# Side-chain swaps in a minibinder against PadR

The target is the PadR family transcriptional regulator PadR from Armatimonadota.

Target sequence: MARELPRNDIPVFVLAVLESGPAHGYAIAREIDRRCDGGLVLRDGALYPALRALEDDGLIVGEWQPSTESGGPPRKTYRLTDEGKLEATRRATLWRSYAKNVERILGTLGGQDAEPAI

Starting binder sequence: MSKEEKALKEIKEVIVEAYKNKELSLEIAKKAIKEALKKYGVEVPKEYVEDLAHMLEDLQLKFPGDEAEKFEKEIDEEFEEALKVKKQ

Modelled complex:
Amino acid sequence: MARELPRNDIPVFVLAVLESGPAHGYAIAREIDRRCDGGLVLRDGALYPALRALEDDGLIVGEWQPSTESGGPPRKTYRLTDEGKLEATRRATLWRSYAKNVERILGTLGGQDAEPAI
Amino acid sequence: MSKEEKALKEIKEVIVEAYKNKELSLEIAKKAIKEALKKYGVEVPKEYVEDLAHMLEDLQLKFPGDEAEKFEKEIDEEFEEALKVKKQ
Repeated sequence: MARELPRNDIPVFVLAVLESGPAHGYAIAREIDRRCDGGLVLRDGALYPALRALEDDGLIVGEWQPSTESGGPPRKTYRLTDEGKLEATRRATLWRSYAKNVERILGTLGGQDAEPAI
Repeated sequence: MSKEEKALKEIKEVIVEAYKNKELSLEIAKKAIKEALKKYGVEVPKEYVEDLAHMLEDLQLKFPGDEAEKFEKEIDEEFEEALKVKKQ
């Protein structure tokens, strides 16, 4: 069932979403929800502290962009910096290694959760 | 001033006043944004109010003390940068 996204995991999820391109905050939250098929819930108010921490660390940058909709004020979008792209890859690599080790320890406990299809 | 400039200026004023009174919440930020946009006839995508409200409400965490002048300056800088992009 749906679980609240742990606060410590929010930054890496943001980096993963932004690897696909710049996005405003709402779009980032929606993409996390979409990729998790509703299995992880981003608590209201948890996204923007993560965005600011990542920006303070130089991993993302926020830039105002013209509205794509008629008559609206500009919106702030976020993109990965070069450092952010490297950090995103590094964190993904570490997570995948950890997950592989977890699968080794669990073995067949709880059924066959072999590596999912691509 | 354009209607967008007028709306952003009024949003800033309400947000800074709420921060000074230690009353700035997500609900107050949403209300200030919605009322200013309606007052000046500014149409926005459905999620705009949410994004801006969250950004402004979260910004106060950068100024946890009684730092109203710094908070207002940061909002001014953000909105001035936003308005420069619109003019392009």

All structures and binding outcomes here are predictions from modelled complexes, not measurements.

## 1. D51F

Carrying D51F, the modelled complex appears far less stable than with the parent sequence, here the starting binder. Binder Asp51, in helix 3, forms a salt bridge with target Arg75 and hydrogen bonds with target His24, Tyr48 and the Tyr26 backbone. Phenylalanine can supply none of these, which probably explains why no reliable binding pose emerges.

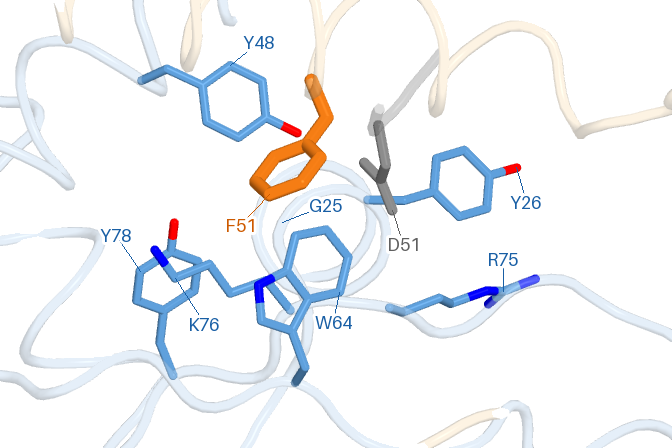
D51F, with the old side chain gray, the new one orange and target residues, including Tyr26, Tyr48 and Arg75, blue. These views use one predicted model apiece and draw its polar contacts as dashes; the text goes by what most predictions agree on, which may be fewer bonds.

## 2. A82Y

The A82Y design has far lower predicted affinity than the parent sequence. Binder Ala82, in helix 4, rests against target Trp64. The tyrosine variant cannot be placed with confidence, suggesting that there is too little room here for a large ring.

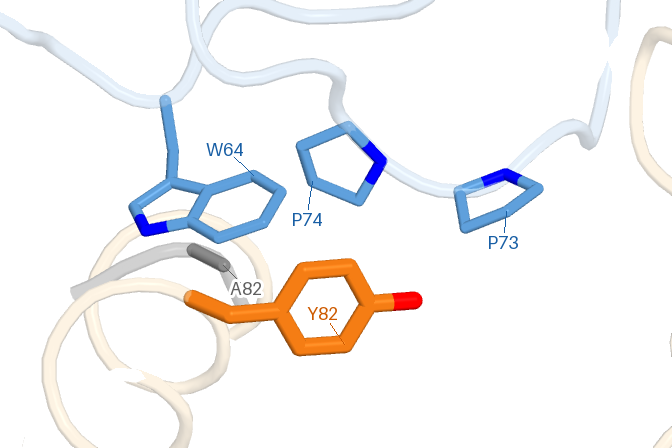
A82Y beside target Trp64, Pro73 and Pro74.

## 3. E78V

Calculations indicate that E78V strongly disfavors complex formation relative to the parent sequence. Binder Glu78, in helix 4, forms a salt bridge with target Lys76 and hydrogen bonds with target Trp64, one involving backbone. The variant's pose is uncertain, plausibly because valine has neither the charge nor the reach of glutamate.

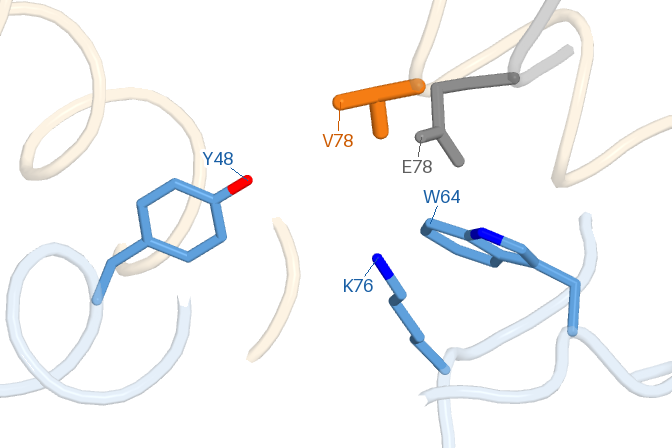
E78V with target Tyr48, Trp64 and Lys76.

## 4. D51Q

D51Q is predicted to make binding much weaker than in the parent sequence, and it yields no dependable pose. Glutamine can still form hydrogen bonds, but it is longer than aspartate and has no charge to pair with target Arg75. Polarity alone seems insufficient here.

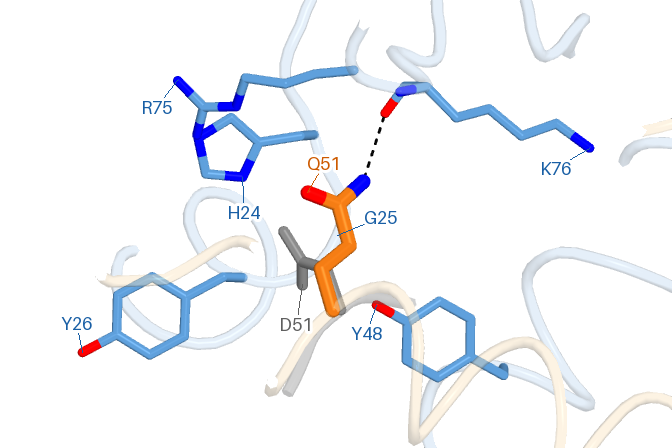
D51Q among target His24, Tyr26, Tyr48 and Arg75.

## 5. D58E

In the models, D58E performs about on par with the parent sequence and is not carried forward. Like aspartate, glutamate at this helix 3 position lies against target Tyr48 and Pro49, but the salt bridge to target Arg52 disappears. Binder Met55 also leaves target Tyr48, and binder Lys62 leaves target Arg52. The similar outcome suggests that this salt bridge is dispensable.

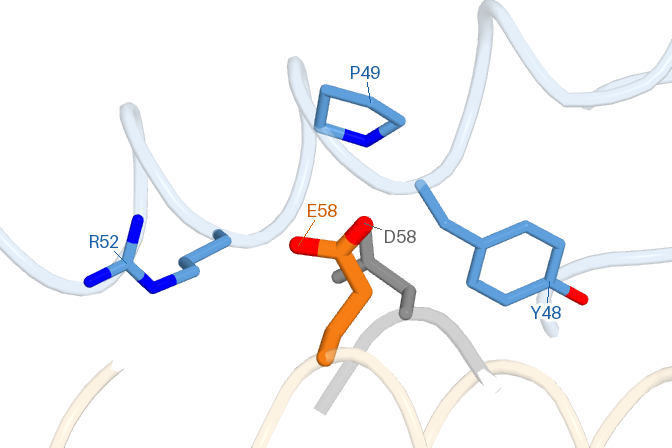
D58E with target Tyr48, Pro49 and Arg52.

## 6. E78H

With E78H, the computed complex appears much less stable than that of the parent sequence, and its geometry is unresolved. Histidine offers hydrogen bonds but no negative charge. Together with E78V, this points to a need for the carboxylate that meets target Trp64 and Lys76.

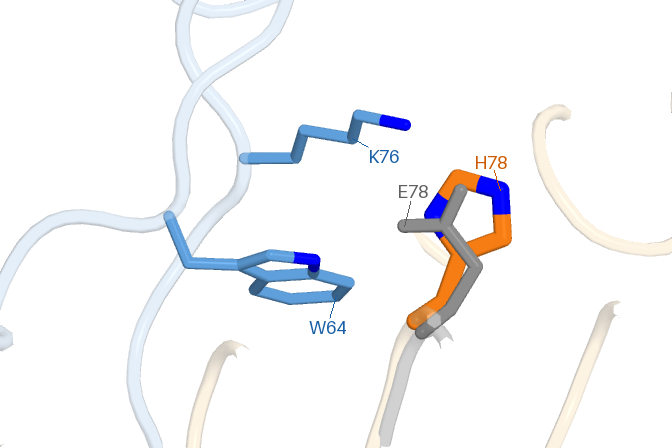
E78H laid onto the earlier design's pose, beside target Trp64 and Lys76.

## 7. K62Y

Predicted affinity for K62Y is similar to that of the parent sequence, which is retained. Binder Lys62, in helix 3, touches target Arg52. Tyrosine keeps that contact, reaches target Pro49 and hydrogen-bonds to target Asp56. Other contacts shift, and losses such as the salt bridge from binder Glu47 to target Arg75 may offset the gains.

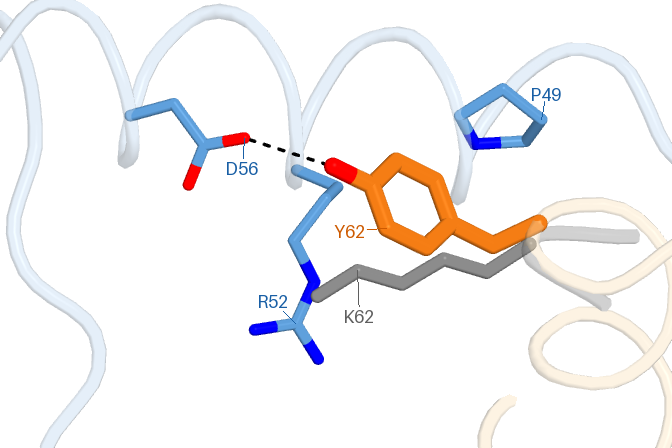
K62Y with target Pro49, Arg52 and Asp56, the old binder laid onto the new pose.

## 8. Y48Q+D51L+D58L

Calculations indicate that Y48Q+D51L+D58L greatly disfavors binding compared with the parent sequence. These helix 3 swaps remove the ring that lies against target Pro73 and Arg75, along with the charges that pair with target Arg75 and Arg52. No credible pose results. Losing binder Asp51 could be enough, given the earlier swaps there, but the effects are not separated.

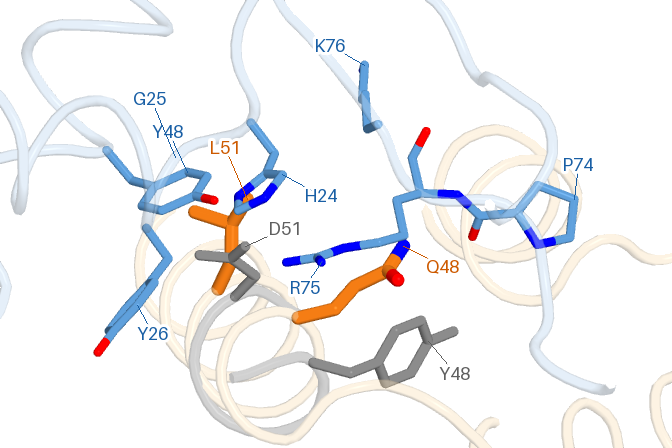
D51L and Y48Q laid onto the earlier design's pose, near target Tyr26, Tyr48, Pro74 and Arg75.

## 9. D51M

D51M is expected to make the binder far less potent than the parent sequence. Methionine is flexible, yet it too leaves the binding mode undefined. Aromatic, neutral polar and flexible nonpolar replacements all fare poorly, implying that the site by target Tyr26 and Arg75 prefers a short, acidic side chain.

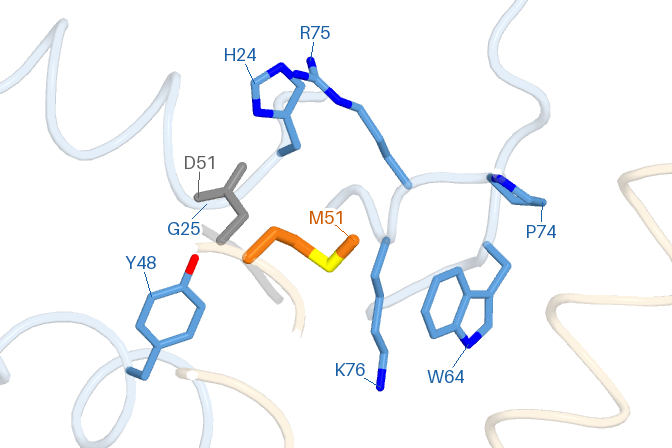
D51M among target His24, Gly25, Tyr48 and Arg75.

## 10. Y48M

The Y48M design performs worse than the parent sequence in the predictions. Binder Tyr48 lies against target Pro73 and Arg75, both suitable partners for a flat aromatic ring. Methionine presumably matches them less well, although the pose is too uncertain to show its contacts.

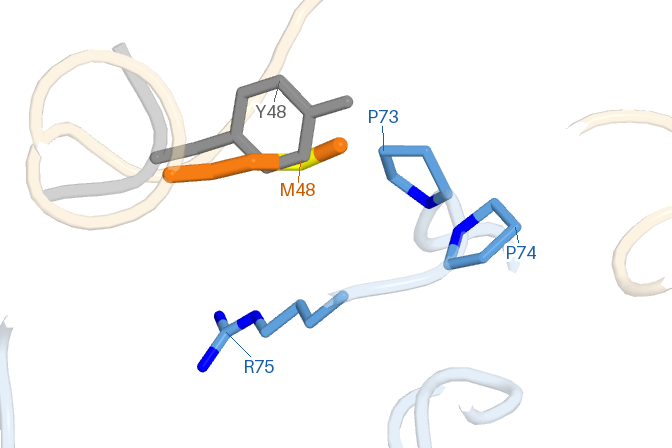
Y48M with target Pro73, Pro74 and Arg75.

## 11. K86Y

Carrying K86Y, the modelled complex appears more stable than with the parent sequence. Binder Lys86, in the loop after helix 4, only grazes target Pro74. Tyrosine settles against that proline and hydrogen-bonds to the backbone of target Gly72. A ring bearing a hydroxyl likely suits this loop, which offers both nonpolar surface and accessible backbone. K86Y joins the parent sequence.

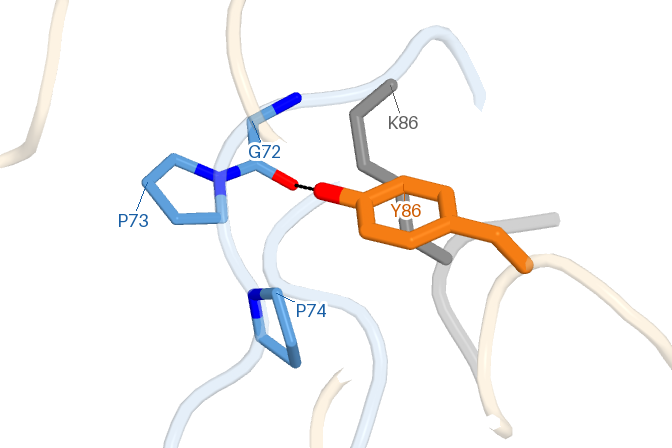
K86Y with target Gly72, Pro73 and Pro74.

## 12. L37Y

The L37Y design has higher predicted affinity than the parent sequence and is carried forward. Binder Leu37, in helix 2, scarcely reaches target Pro73, and tyrosine makes no persistent target contact, so direct contacts do not explain the gain. The effect may be indirect: binder Pro45 and Tyr86 now meet target Pro73, while binder Glu4 and Val42 lose touch with it.

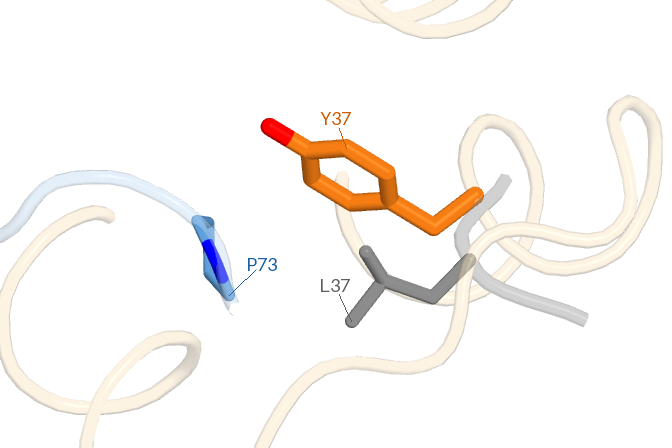
L37Y near target Pro73.

## 13. E4L+V42L+M55F

Calculations indicate that E4L+V42L+M55F favors complex formation over the parent sequence. Beforehand, neither binder Glu4 in helix 1 nor binder Val42 in a loop holds a steady target contact. Leu4 now covers target Pro73 and Pro74, whereas Leu42 merely brushes target Gly71. In helix 3, Phe55 keeps the methionine's contact with target Tyr48 and trades target Trp64 for Lys76.

Among other shifts, binder Tyr37 reaches target Pro73, and binder Tyr48 and Asp51 gain hydrogen bonds to the target backbone at Pro74 and Gly25, respectively. Asp51 loses its bond to target His24. Better nonpolar packing may underlie the gain, but no single swap can be credited. All three enter the parent sequence.

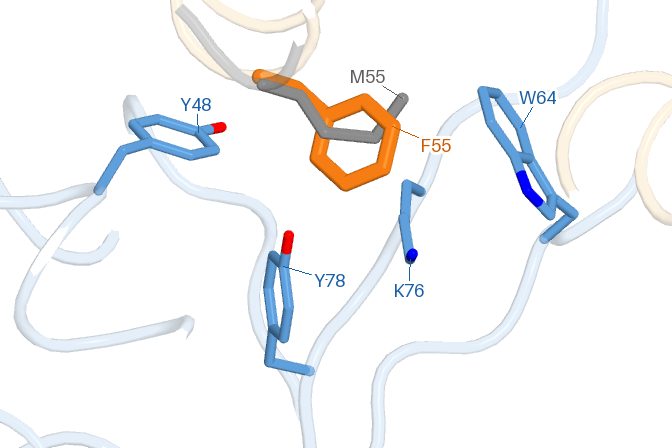
M55F with target Tyr48, Trp64, Lys76 and Tyr78.

## 14. Y48D+D58I+V85M

Y48D+D58I+V85M is predicted to weaken binding relative to the parent sequence. Binder Asp48 gains a salt bridge to target Arg75 but gives up the tyrosine's contacts with target Pro73 and Pro74. Binder Ile58 loses the salt bridge to target Arg52 and the contact with target Tyr48, while binder Met85, in helix 4, keeps the partners of valine. The hydrogen bond from binder His54 to target Asp44 also disappears. Loss of the ring at position 48 may contribute, as Y48M suggests, but is not isolated here.

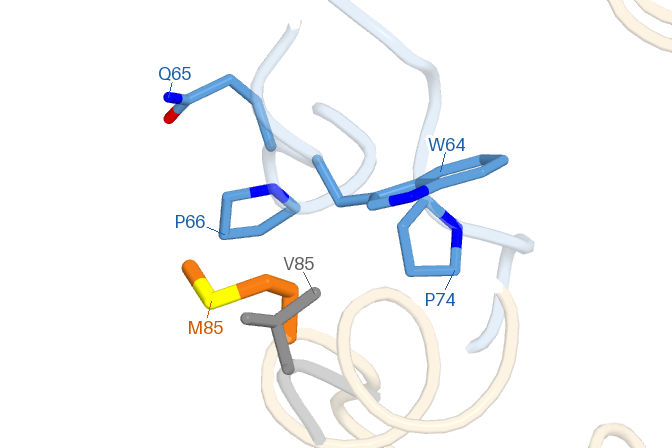
V85M with target Trp64, Gln65, Pro66 and Pro74.

## 15. P45S+H54F+A82Y

In the models, P45S+H54F+A82Y performs far worse than the parent sequence, with no trustworthy pose. Binder Pro45, in a loop, has only marginal contact with target Arg75. Binder His54, in helix 3, touches target Tyr48 and makes a hydrogen bond to target Asp44 that phenylalanine cannot reproduce. A82Y is strongly unfavorable alone in design 2 and might account for the result, leaving the cost of the other swaps unknown.

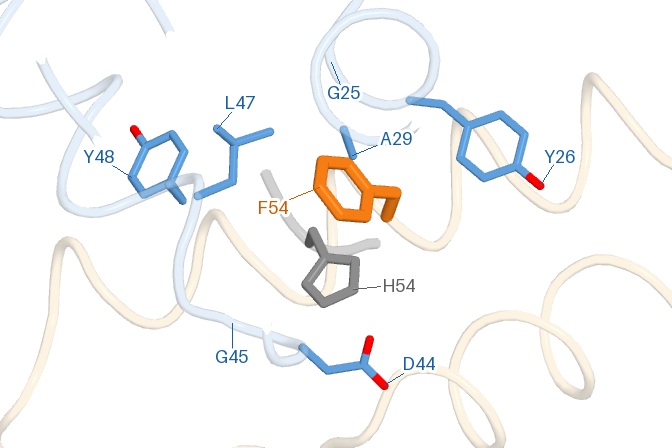
H54F near target Tyr26, Asp44, Gly45 and Tyr48.

## 16. V44L

With V44L, the computed complex appears far less stable than that of the parent sequence. Binder Val44, in a loop, sits against target Pro73, whereas leucine finds no lasting target contact. Binder Tyr86 also leaves that proline, and binder Tyr48 and Asp51 lose their hydrogen bonds to the backbone of target Pro74 and Gly25. The longer side chain may shift the binder, and new contacts along helix 4 apparently do not compensate.

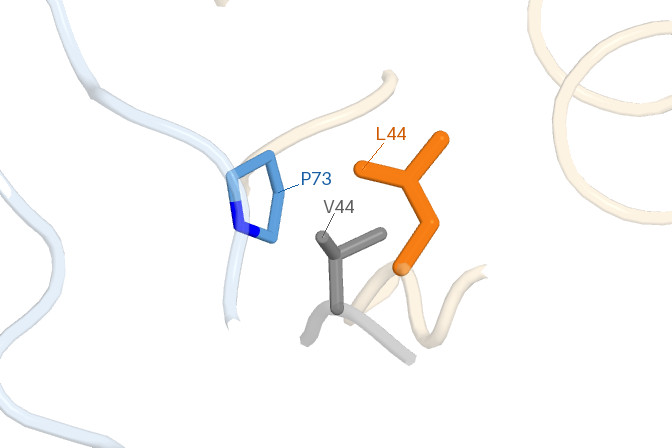
V44L near target Pro73.

## 17. V85K

Predicted affinity for V85K is much lower than for the parent sequence. Binder Val85 touches target Trp64, Pro66 and Pro74, and lysine loses Pro74. Hydrogen bonds from binder Tyr48, Asp51 and His54 to target Pro74, Gly25 and Asp44, respectively, also vanish. A charged side chain probably fits this nonpolar patch poorly and unsettles the wider interface.

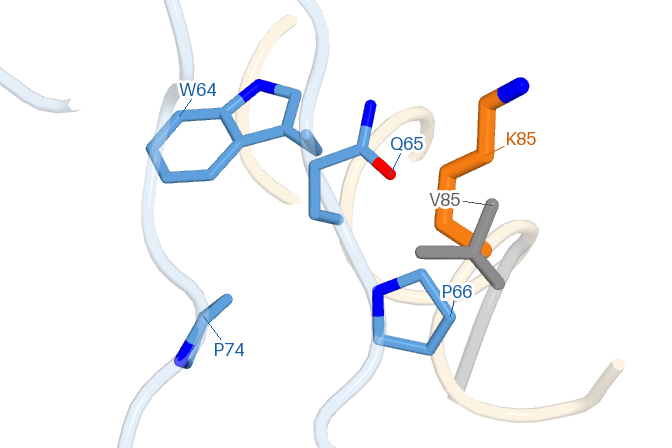
V85K with target Trp64, Gln65, Pro66 and Pro74.

## The best design and what the predictions favor

Design 13 ranks best overall. It carries E4L+L37Y+V42L+M55F+K86Y, has a confidently modelled interface and is predicted to bind far better than the starting binder.

Final sequence: MSKLEKALKEIKEVIVEAYKNKELSLEIAKKAIKEAYKKYGLEVPKEYVEDLAHFLEDLQLKFPGDEAEKFEKEIDEEFEEALKVYKQ

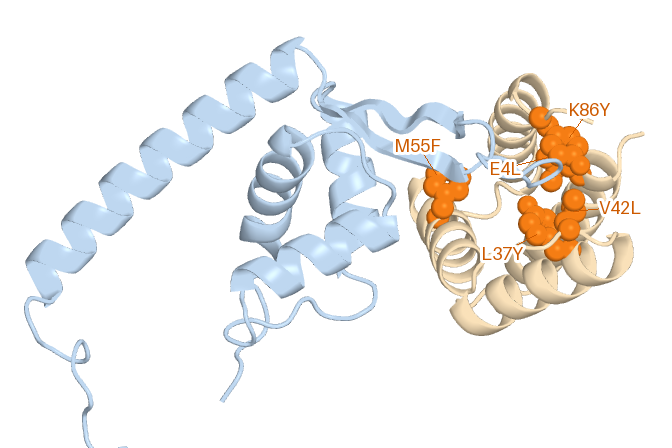
The final complex, with the target pale blue, the binder pale orange and side chains that differ from the start as orange spheres.

The predictions favor two acidic anchors on the binder: Asp51, facing target Arg75, Tyr48 and the Gly25–Tyr26 backbone, and Glu78, facing target Trp64 and Lys76. They also favor nonpolar and aromatic side chains around target Pro73 and Pro74, supplied by binder Leu4, Tyr37, Val44, Tyr48 and Tyr86. Against target Trp64, they prefer a small residue at binder position 82 and a nonpolar one at 85. Binder His54 and Phe55 both touch target Tyr48 in the best design, though neither is tested alone. Binder positions 58 and 62 tolerate glutamate and tyrosine, respectively, without clear benefit.

The models argue against replacing either acidic anchor, removing the ring at binder position 48, or placing a large ring at 82 or lysine at 85. Shape also seems to matter beside the target's prolines, where even leucine in place of binder Val44 is strongly disfavored.